Target sequence (a putative bacterial pterin-4-alpha-carbinolamine dehydratase): MKFTIEEIKDRLKRLEGWAYDEQGDRIWREFKFKNFREAMAFVLKVAFESEKVDHHPDILIEYNRVKIYLRTHSLNGVTEKDFNLAEKIEGIFGAG

Starting minibinder sequence (64 residues): SEEQEREFQEALEKVIAAADAVAGSSREEVRETAAQAMRTELKRVGGRASVIKEPGKIIIIFAQ

A model of the two together, with the target as the first chain:
């Protein structure tokens, strides 16, 4: 079930660095790395985790900066799956 | 798992090797070469991703 804007904002209080994009009805965060190699390694880890849980972000790579966007296309909004994957992505970034 | 980690390391090495093959080239050429390698590796592991190259960025979009 997709979340209301209020529910998204409440959940974002506990997910530092992530923001809500109202126009796209999605949550997102920018991750910055020392270089392109580190950014690519992060993206591959995220992609592998996404295939494992069968839920996928949109990913924008600008050399050493990576923006991750999450929404649930089938429900046309943000759901629990988006926040669950965001938490896993935070774990991937924090491990690196 | 250890098999998943090995698969990740192989994919990473291939993407980095492709980018290294054009060492000394412009950032745009390195980005384009890495994007192509990324597309190949994501497809190999069963991913449903499209990799789009635009000036200064790589966009990965998953079909739902």
């Amino acid at each position: 079930m997709k979340f209301t804007i209020e529910e998204i904002k409440d959940r974002l209080k506990r997910l530092e660095g992530w923001a809500y994009d109202e126009q796209g009805d999605r949550i997102w965060r920018e991750f910055k790395f020392k270089n392109f190699r580190e950014a690519m390694a992060f993206v591959l880890k995220v992609a592998f985790e996404s295939e494992k849980v069968d839920h996928h972000p949109d990913i924008l790579i600008e050399y050493n900066r990576v923006k991750i966007y999450l929404r649930t296309h089938s429900l046309n909004g943000v759901t629990e799956k988006d926040f669950n994957l965001a938490e896993k992505i935070e774990g991937i970034f924090g491990a690196g | 798992s250890e098999e998943q980690e090995r698969e990740f390391q192989e994919a990473l090495e291939k993407v980095i090797a492709a980018a290294d093959a054009v060492a000394g080239s412009s950032r745009e050429e390195v980005r384009e070469t890495a994007a192509q390698a990324m597309r190949t590796e994501l497809k190999r592991v069963g991913g449903r991703a499209s990799v789009i190259k635009e000036p200064g960025k790589i966009i990965i979009i998953f079909a739902q």

The site on the target has two parts. A helix presents a largely hydrophobic face (F36, M40, A41, L44, F48) with charged residues toward either end (R37, E51, K52). Beside it, a strand from D58 to E62 offers backbone hydrogen bonds, with H56, Y63 and H73 nearby. The binder covers the helical face with helices 1 and 2 and pairs its strand 2 with the target strand.

All structures and outcomes here are computed, so each difference in binding is a prediction and not a measurement. Every mutant is made from and compared with the baseline, the best design up to that point.

## Mutant 1: G47V

G47V, in a binder loop, greatly increases predicted affinity and becomes the baseline. Glycine only grazes target E51, whereas valine packs against it. Helix 1 also engages differently: binder E5 forms a salt bridge with target K52, binder F8 trades target L44 and K45 for K52, and binder I16 reaches target A41. Binder V45 loses target F48. A branched side chain may both add surface and stiffen the loop, although its direct effect cannot be separated from the wider rearrangement.

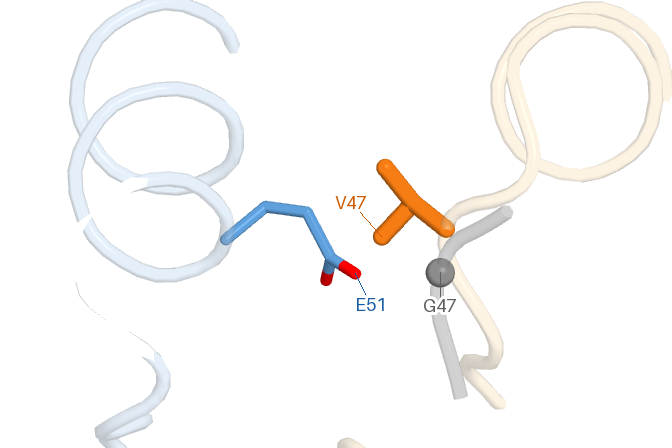
G47V beside target E51, with the old side chain in gray, the new one in orange and target residues in blue. Throughout, dashed lines are the polar contacts of just the one model drawn; only those that persist from model to model count as bonds in the text.

## Mutant 2: R31V

R31V, in helix 2, is computed to be unfavorable and is dropped. Arginine lies against target F36, and valine keeps that contact while adding target Y63. Elsewhere, binder F8 loses target K52. The local contacts do not explain the decline, and touching more of the target is evidently no guarantee of improvement.

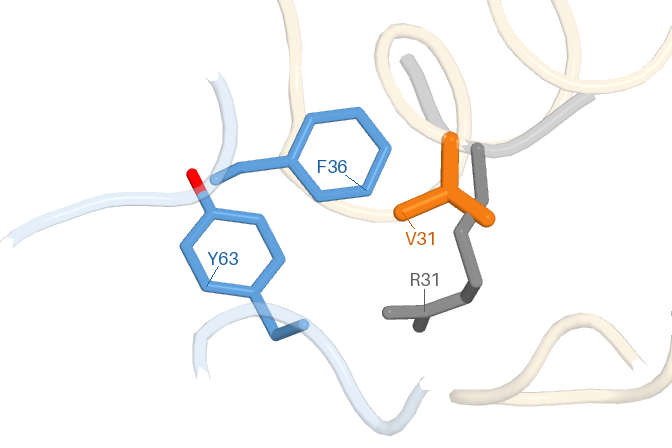
R31V with target F36 and Y63.

## Mutant 3: Q64T

With Q64T, at the binder's C terminus, predicted affinity is much lower, so glutamine stays. Glutamine lightly touches target H56 and H73, while the shorter threonine makes no stable contact. Binder E5 and F8 also lose target K52, and binder I16 loses target A41. The reach of glutamine may help to seat the binder as a whole.

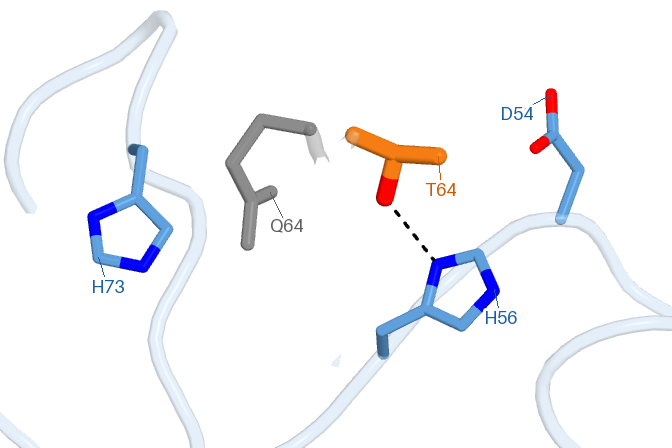
Q64T with target D54, H56 and H73.

## Mutant 4: A19V

The helix 1 change A19V is predicted to be advantageous and is carried forward. Alanine contacts target M40, whereas valine meets target F36, and the neighboring binder D20 gains packing against target R37. The two extra methyl groups probably fill space beside the aromatic ring and bury more hydrophobic surface.

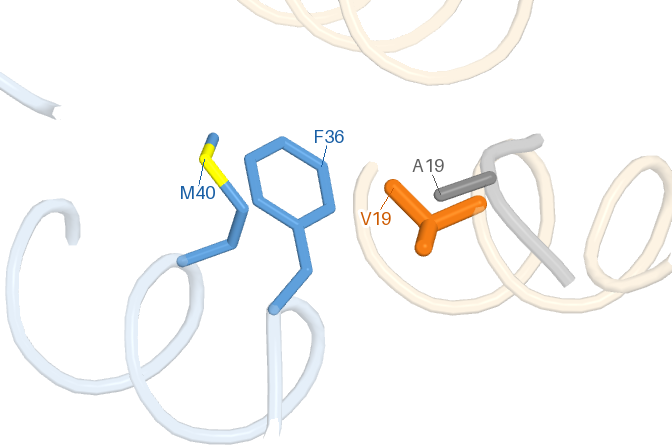
A19V with target F36 and M40.

## Mutant 5: R27F

R27F, in helix 2, underperforms in silico and is not kept. Arginine rests against target Y63. Phenylalanine touches both Y63 and target F36, but binder R31 loses its own contact with F36. The rigid ring may be competing for a surface that another binder residue already covers.

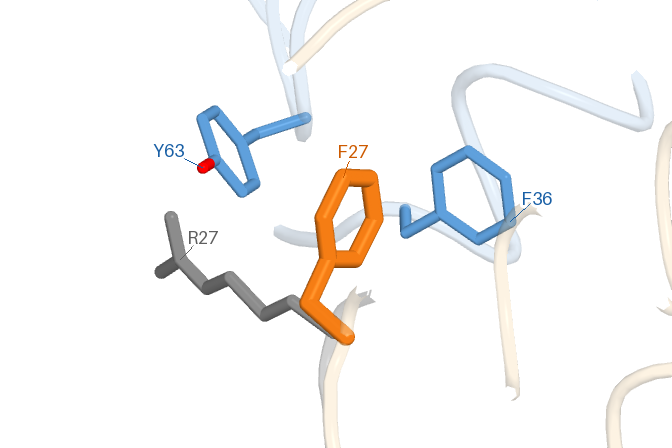
R27F with target F36 and Y63.

## Mutant 6: I58L

I58L, in strand 2, is predicted to be tolerated without benefit, and the baseline stands. Both side chains pack against target I61, and the backbone hydrogen bond to that residue persists. Leucine reaches target F36 as binder R31 loses it, and binder I60 gains target I61. A hydrophobic residue of equal size appears to redistribute the packing without improving it.

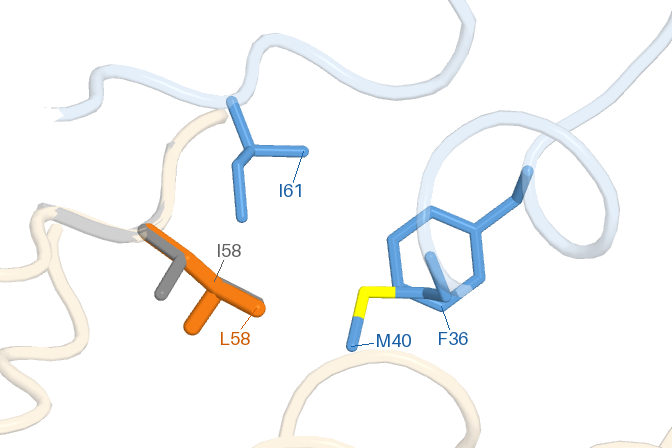
I58L with target F36, M40 and I61.

## Mutant 7: R27M

Predicted affinity is essentially unchanged by R27M, so arginine remains. Methionine lies against target Y63 as arginine does, and no other contact shifts. This suggests that a long, flexible side chain is sufficient here and that the positive charge is dispensable.

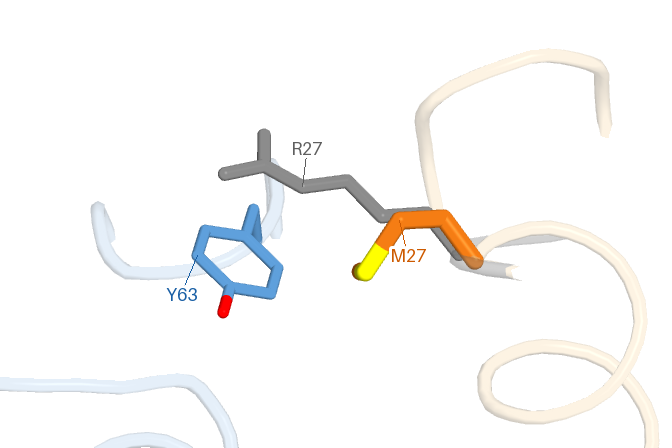
R27M with target Y63.

## Mutant 8: I60N

I60N, in strand 2, is predicted to be damaging and is set aside. Isoleucine makes a backbone hydrogen bond with target I59, whereas asparagine loses it and only brushes target I59 and L60. Binder V47 gains target A47 and F48, and binder R48 gains a backbone hydrogen bond to target E51, which binder F8 loses. The likely cost is disturbed strand pairing, since asparagine is polar and favors strand geometry less than isoleucine does.

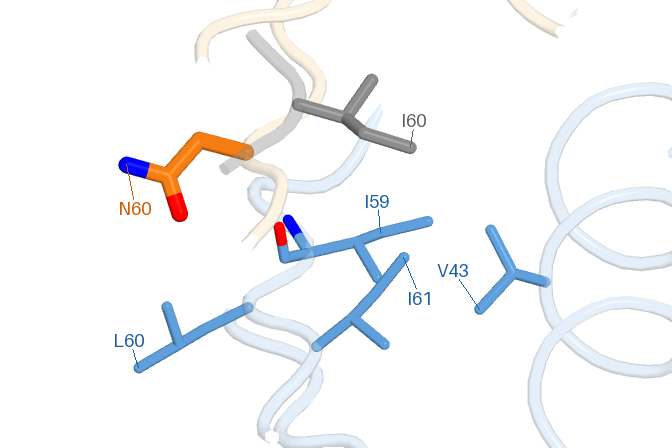
I60N with target V43, I59, L60 and I61.

## Mutant 9: F8I

Predicted affinity decreases sharply with F8I, in helix 1, and phenylalanine is retained. The ring spans target F48, E51 and K52, but isoleucine reaches only F48. The salt bridge from binder E5 to target K52 disappears, and binder I16 loses target M40 and A41, although binder V45 regains target F48. A broad aromatic side chain seems to help hold this helix against the target.

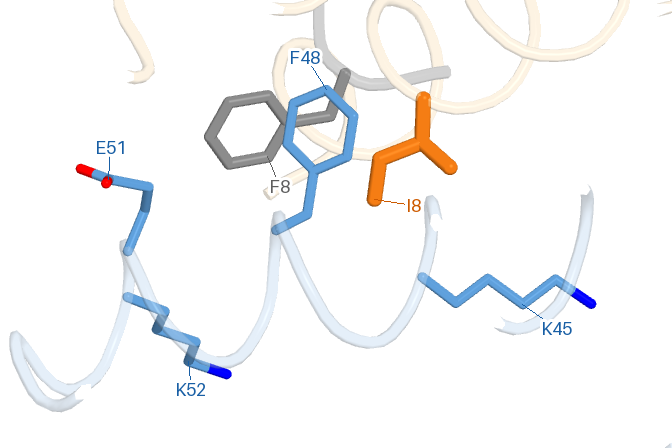
F8I with target K45, F48, E51 and K52.

## Mutant 10: L12V

L12V, also in helix 1, is computed to be neutral and is not adopted. Leucine contacts target A41 and L44, while valine contacts L44 and F48. Binder A11, L42 and V47 also close in on target F48, and binder F8 loses target E51. Repacking around F48 may compensate for the smaller side chain.

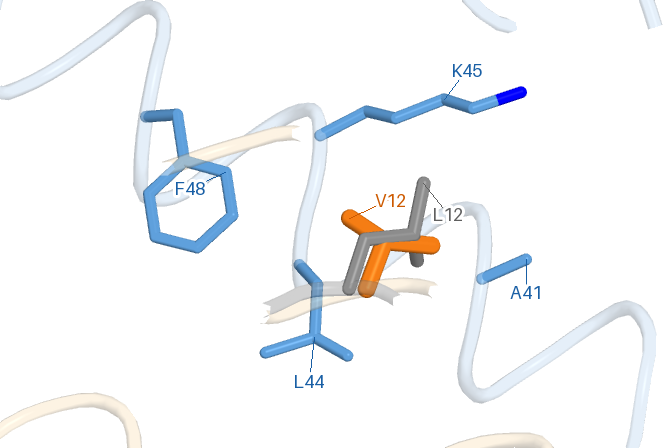
L12V with target A41, L44, K45 and F48.

## Mutant 11: R27K

R27K performs about as well as the baseline in silico and does not replace it. Lysine preserves the contact with target Y63, and the rest of the interface is unaltered. Arginine, methionine and lysine can each lay a flexible chain along the tyrosine ring, which may be why they are interchangeable while phenylalanine is not.

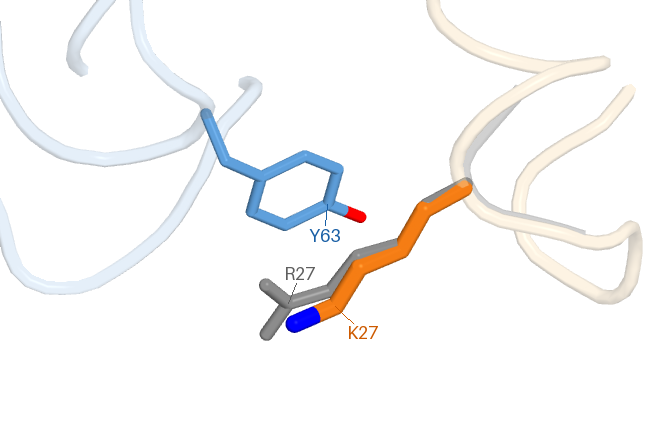
R27K with target Y63.

## Mutant 12: I61S

The strand 2 change I61S is predicted to be tolerated, with no gain to carry forward. Isoleucine and serine both make only marginal contact with target D58. Indifference to such a shift in size and polarity suggests that this side chain contributes little to the interface.

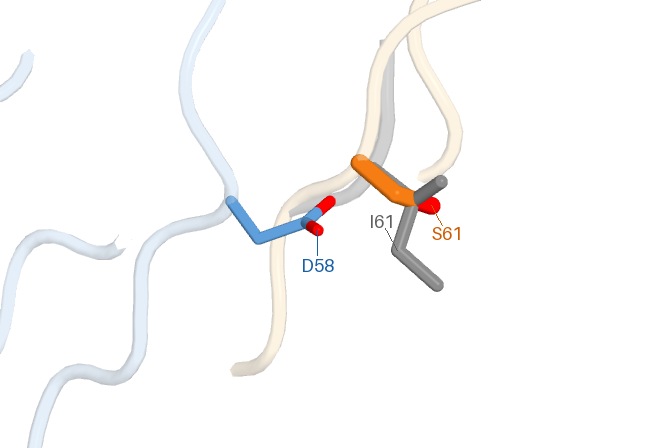
I61S with target D58.

## Mutant 13: V30Q

Predicted affinity is higher with V30Q, in helix 2, and this mutant becomes the baseline. Valine contacts only target F36. Glutamine keeps that contact, extends to target Y63 and forms a hydrogen bond with it, while binder V19 gains target R37. Glutamine plausibly suits this spot because its methylene groups can cover aromatic surface while its amide supplies a polar partner for the tyrosine.

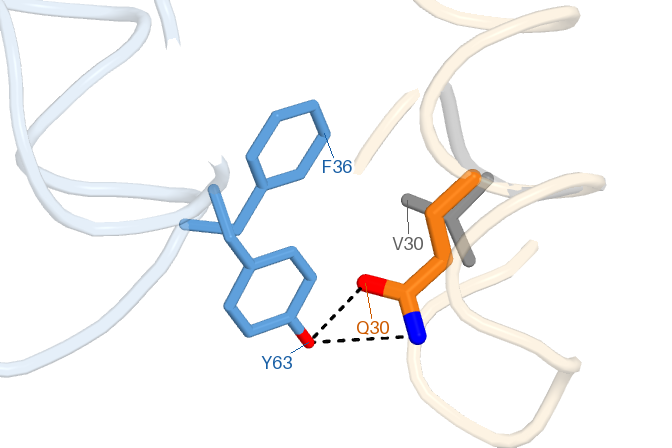
V30Q with target F36 and Y63.

## Mutant 14: R31I

R31I leaves predicted affinity about the same, and arginine is kept. Isoleucine holds the contact with target F36 and adds Y63, and binder M38 gains target V43. Valine touches the same two aromatic residues yet is computed to be unfavorable. The greater size of isoleucine may matter, but the baseline now includes A19V and V30Q, so the comparison is indirect.

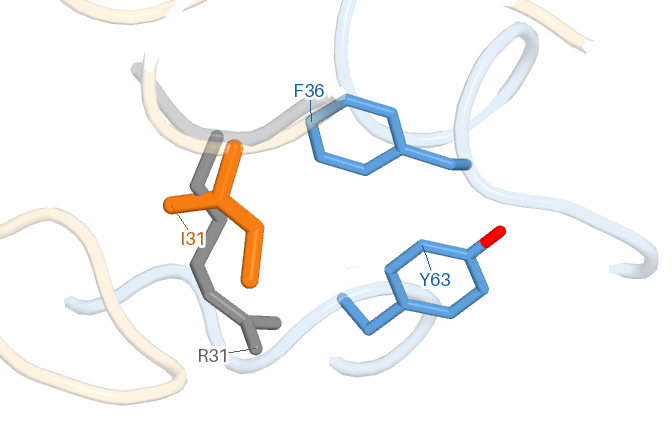
R31I with target F36 and Y63.

## Mutant 15: F8Y

F8Y is computed to be neither favorable nor unfavorable, leaving the baseline in place. Tyrosine keeps target F48 and K52 but not E51, and binder R31 loses target F36. Set beside F8I, this result suggests that the aromatic ring and its reach to K52 matter more than the contact with E51.

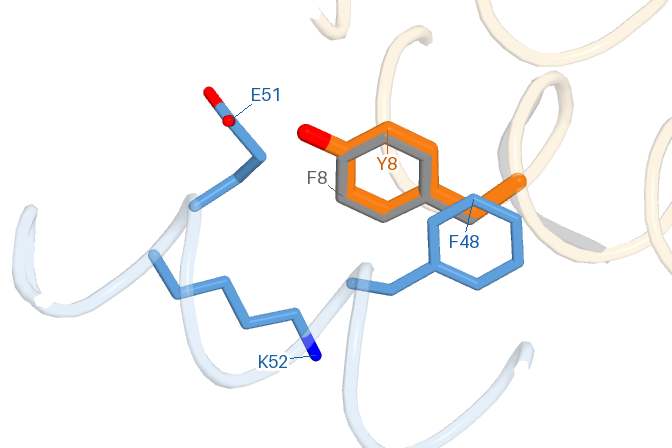
F8Y with target F48, E51 and K52.

## Mutant 16: G46H

The loop change G46H has no clear effect on predicted affinity and is not retained. Histidine, like glycine, scarcely meets target E51, and no other contact changes. Unlike valine at the adjacent binder position 47, the added side chain apparently finds nothing to pack against.

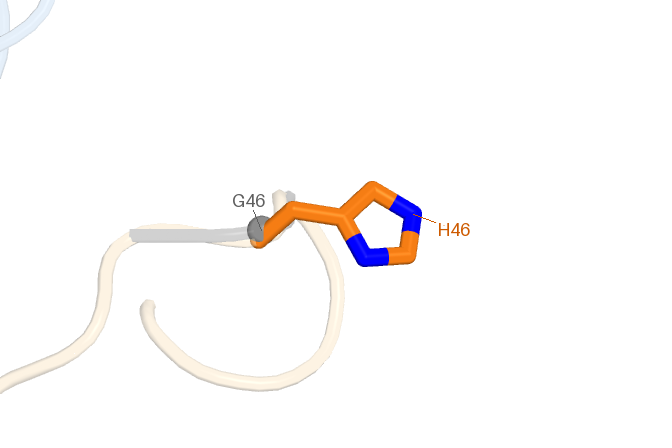
G46H, with no target residue near enough to be drawn.

## Mutant 17: I58Y

I58Y is predicted to be strongly damaging and is discarded. Tyrosine keeps the packing and backbone hydrogen bond with target I61 and adds target F36 and M40. Binder K57 gains target E62, binder I60 gains target I59 and I61, and binder L12 loses target K45. These contacts alone do not account for the result. Because leucine is tolerated, one possibility is that the larger ring crowds the space between the target's helix and strand, or buries its hydroxyl without a partner.

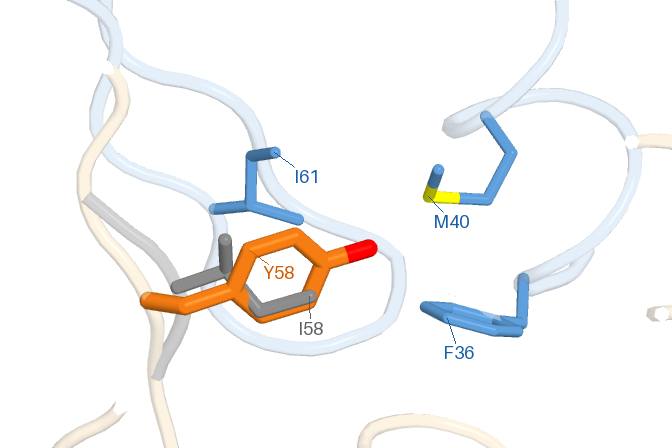
I58Y with target F36, M40 and I61.

## Mutant 18: I16L

I16L, in helix 1, roughly matches the baseline in silico, so isoleucine stays. Leucine keeps target R37 and A41 but gives up M40. Binder F8 also loses target E51, and binder L12 loses target K45. These particular contacts appear dispensable, with either aliphatic isomer serving at this position.

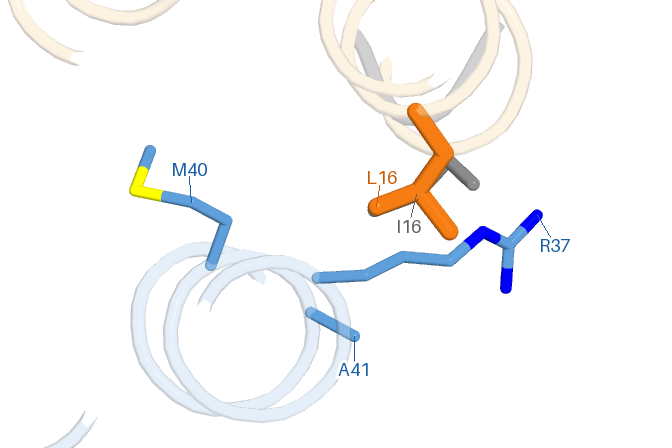
I16L with target R37, M40 and A41.

## The resulting design

The best design overall combines G47V, A19V and V30Q. Its predicted affinity is much higher than that of the starting design, and its interface is modelled with confidence.

Final sequence: SEEQEREFQEALEKVIAAVDAVAGSSREEQRETAAQAMRTELKRVGVRASVIKEPGKIIIIFAQ

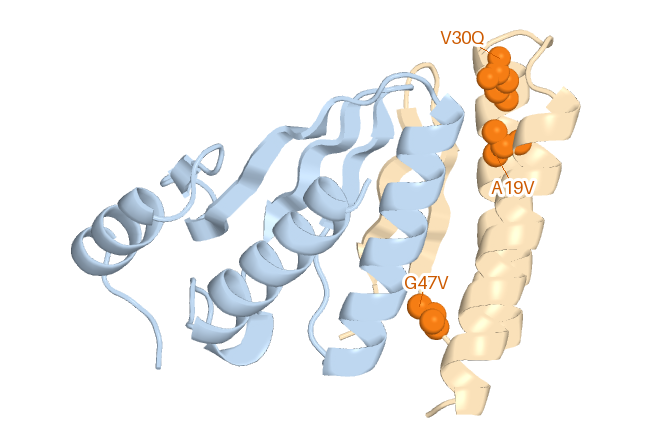
The whole final complex, with the target in pale blue, the binder in pale orange and the side chains that differ from the start as orange spheres.

## What the target wants from a binder

Along the target helix, the predictions favor hydrophobic cover with polar contacts at its ends. At one end, this means an aromatic residue at binder position 8 against target F48 and K52, and valine rather than glycine at binder position 47 against target E51. At the other, it means valine at binder position 19 against target F36, and glutamine at binder position 30 hydrogen bonding to target Y63. Between them, binder L12, V15, I16, A34 and M38 cover the surface around target M40 and L44, with some aliphatic variation tolerated at 12 and 16. Salt bridges from binder E5 to target K52 and from binder D20 to target R37 flank this patch, although neither is tested directly.

Along the target strand, the predictions favor intact backbone pairing, with isoleucine or leucine at binder position 58 and isoleucine at 60, followed by glutamine at 64 reaching target H73. Binder position 27 accepts long, flexible side chains with or without charge, and positions 46 and 61 appear permissive.

The binder changes they disfavor are loss of the ring at 8, an aromatic ring at 27 or 58, valine at 31, asparagine at 60 and threonine at 64. Several of these add contacts, so the models appear to reward a side chain that fits its space and preserves its neighbors' interactions over one that merely touches more of the target.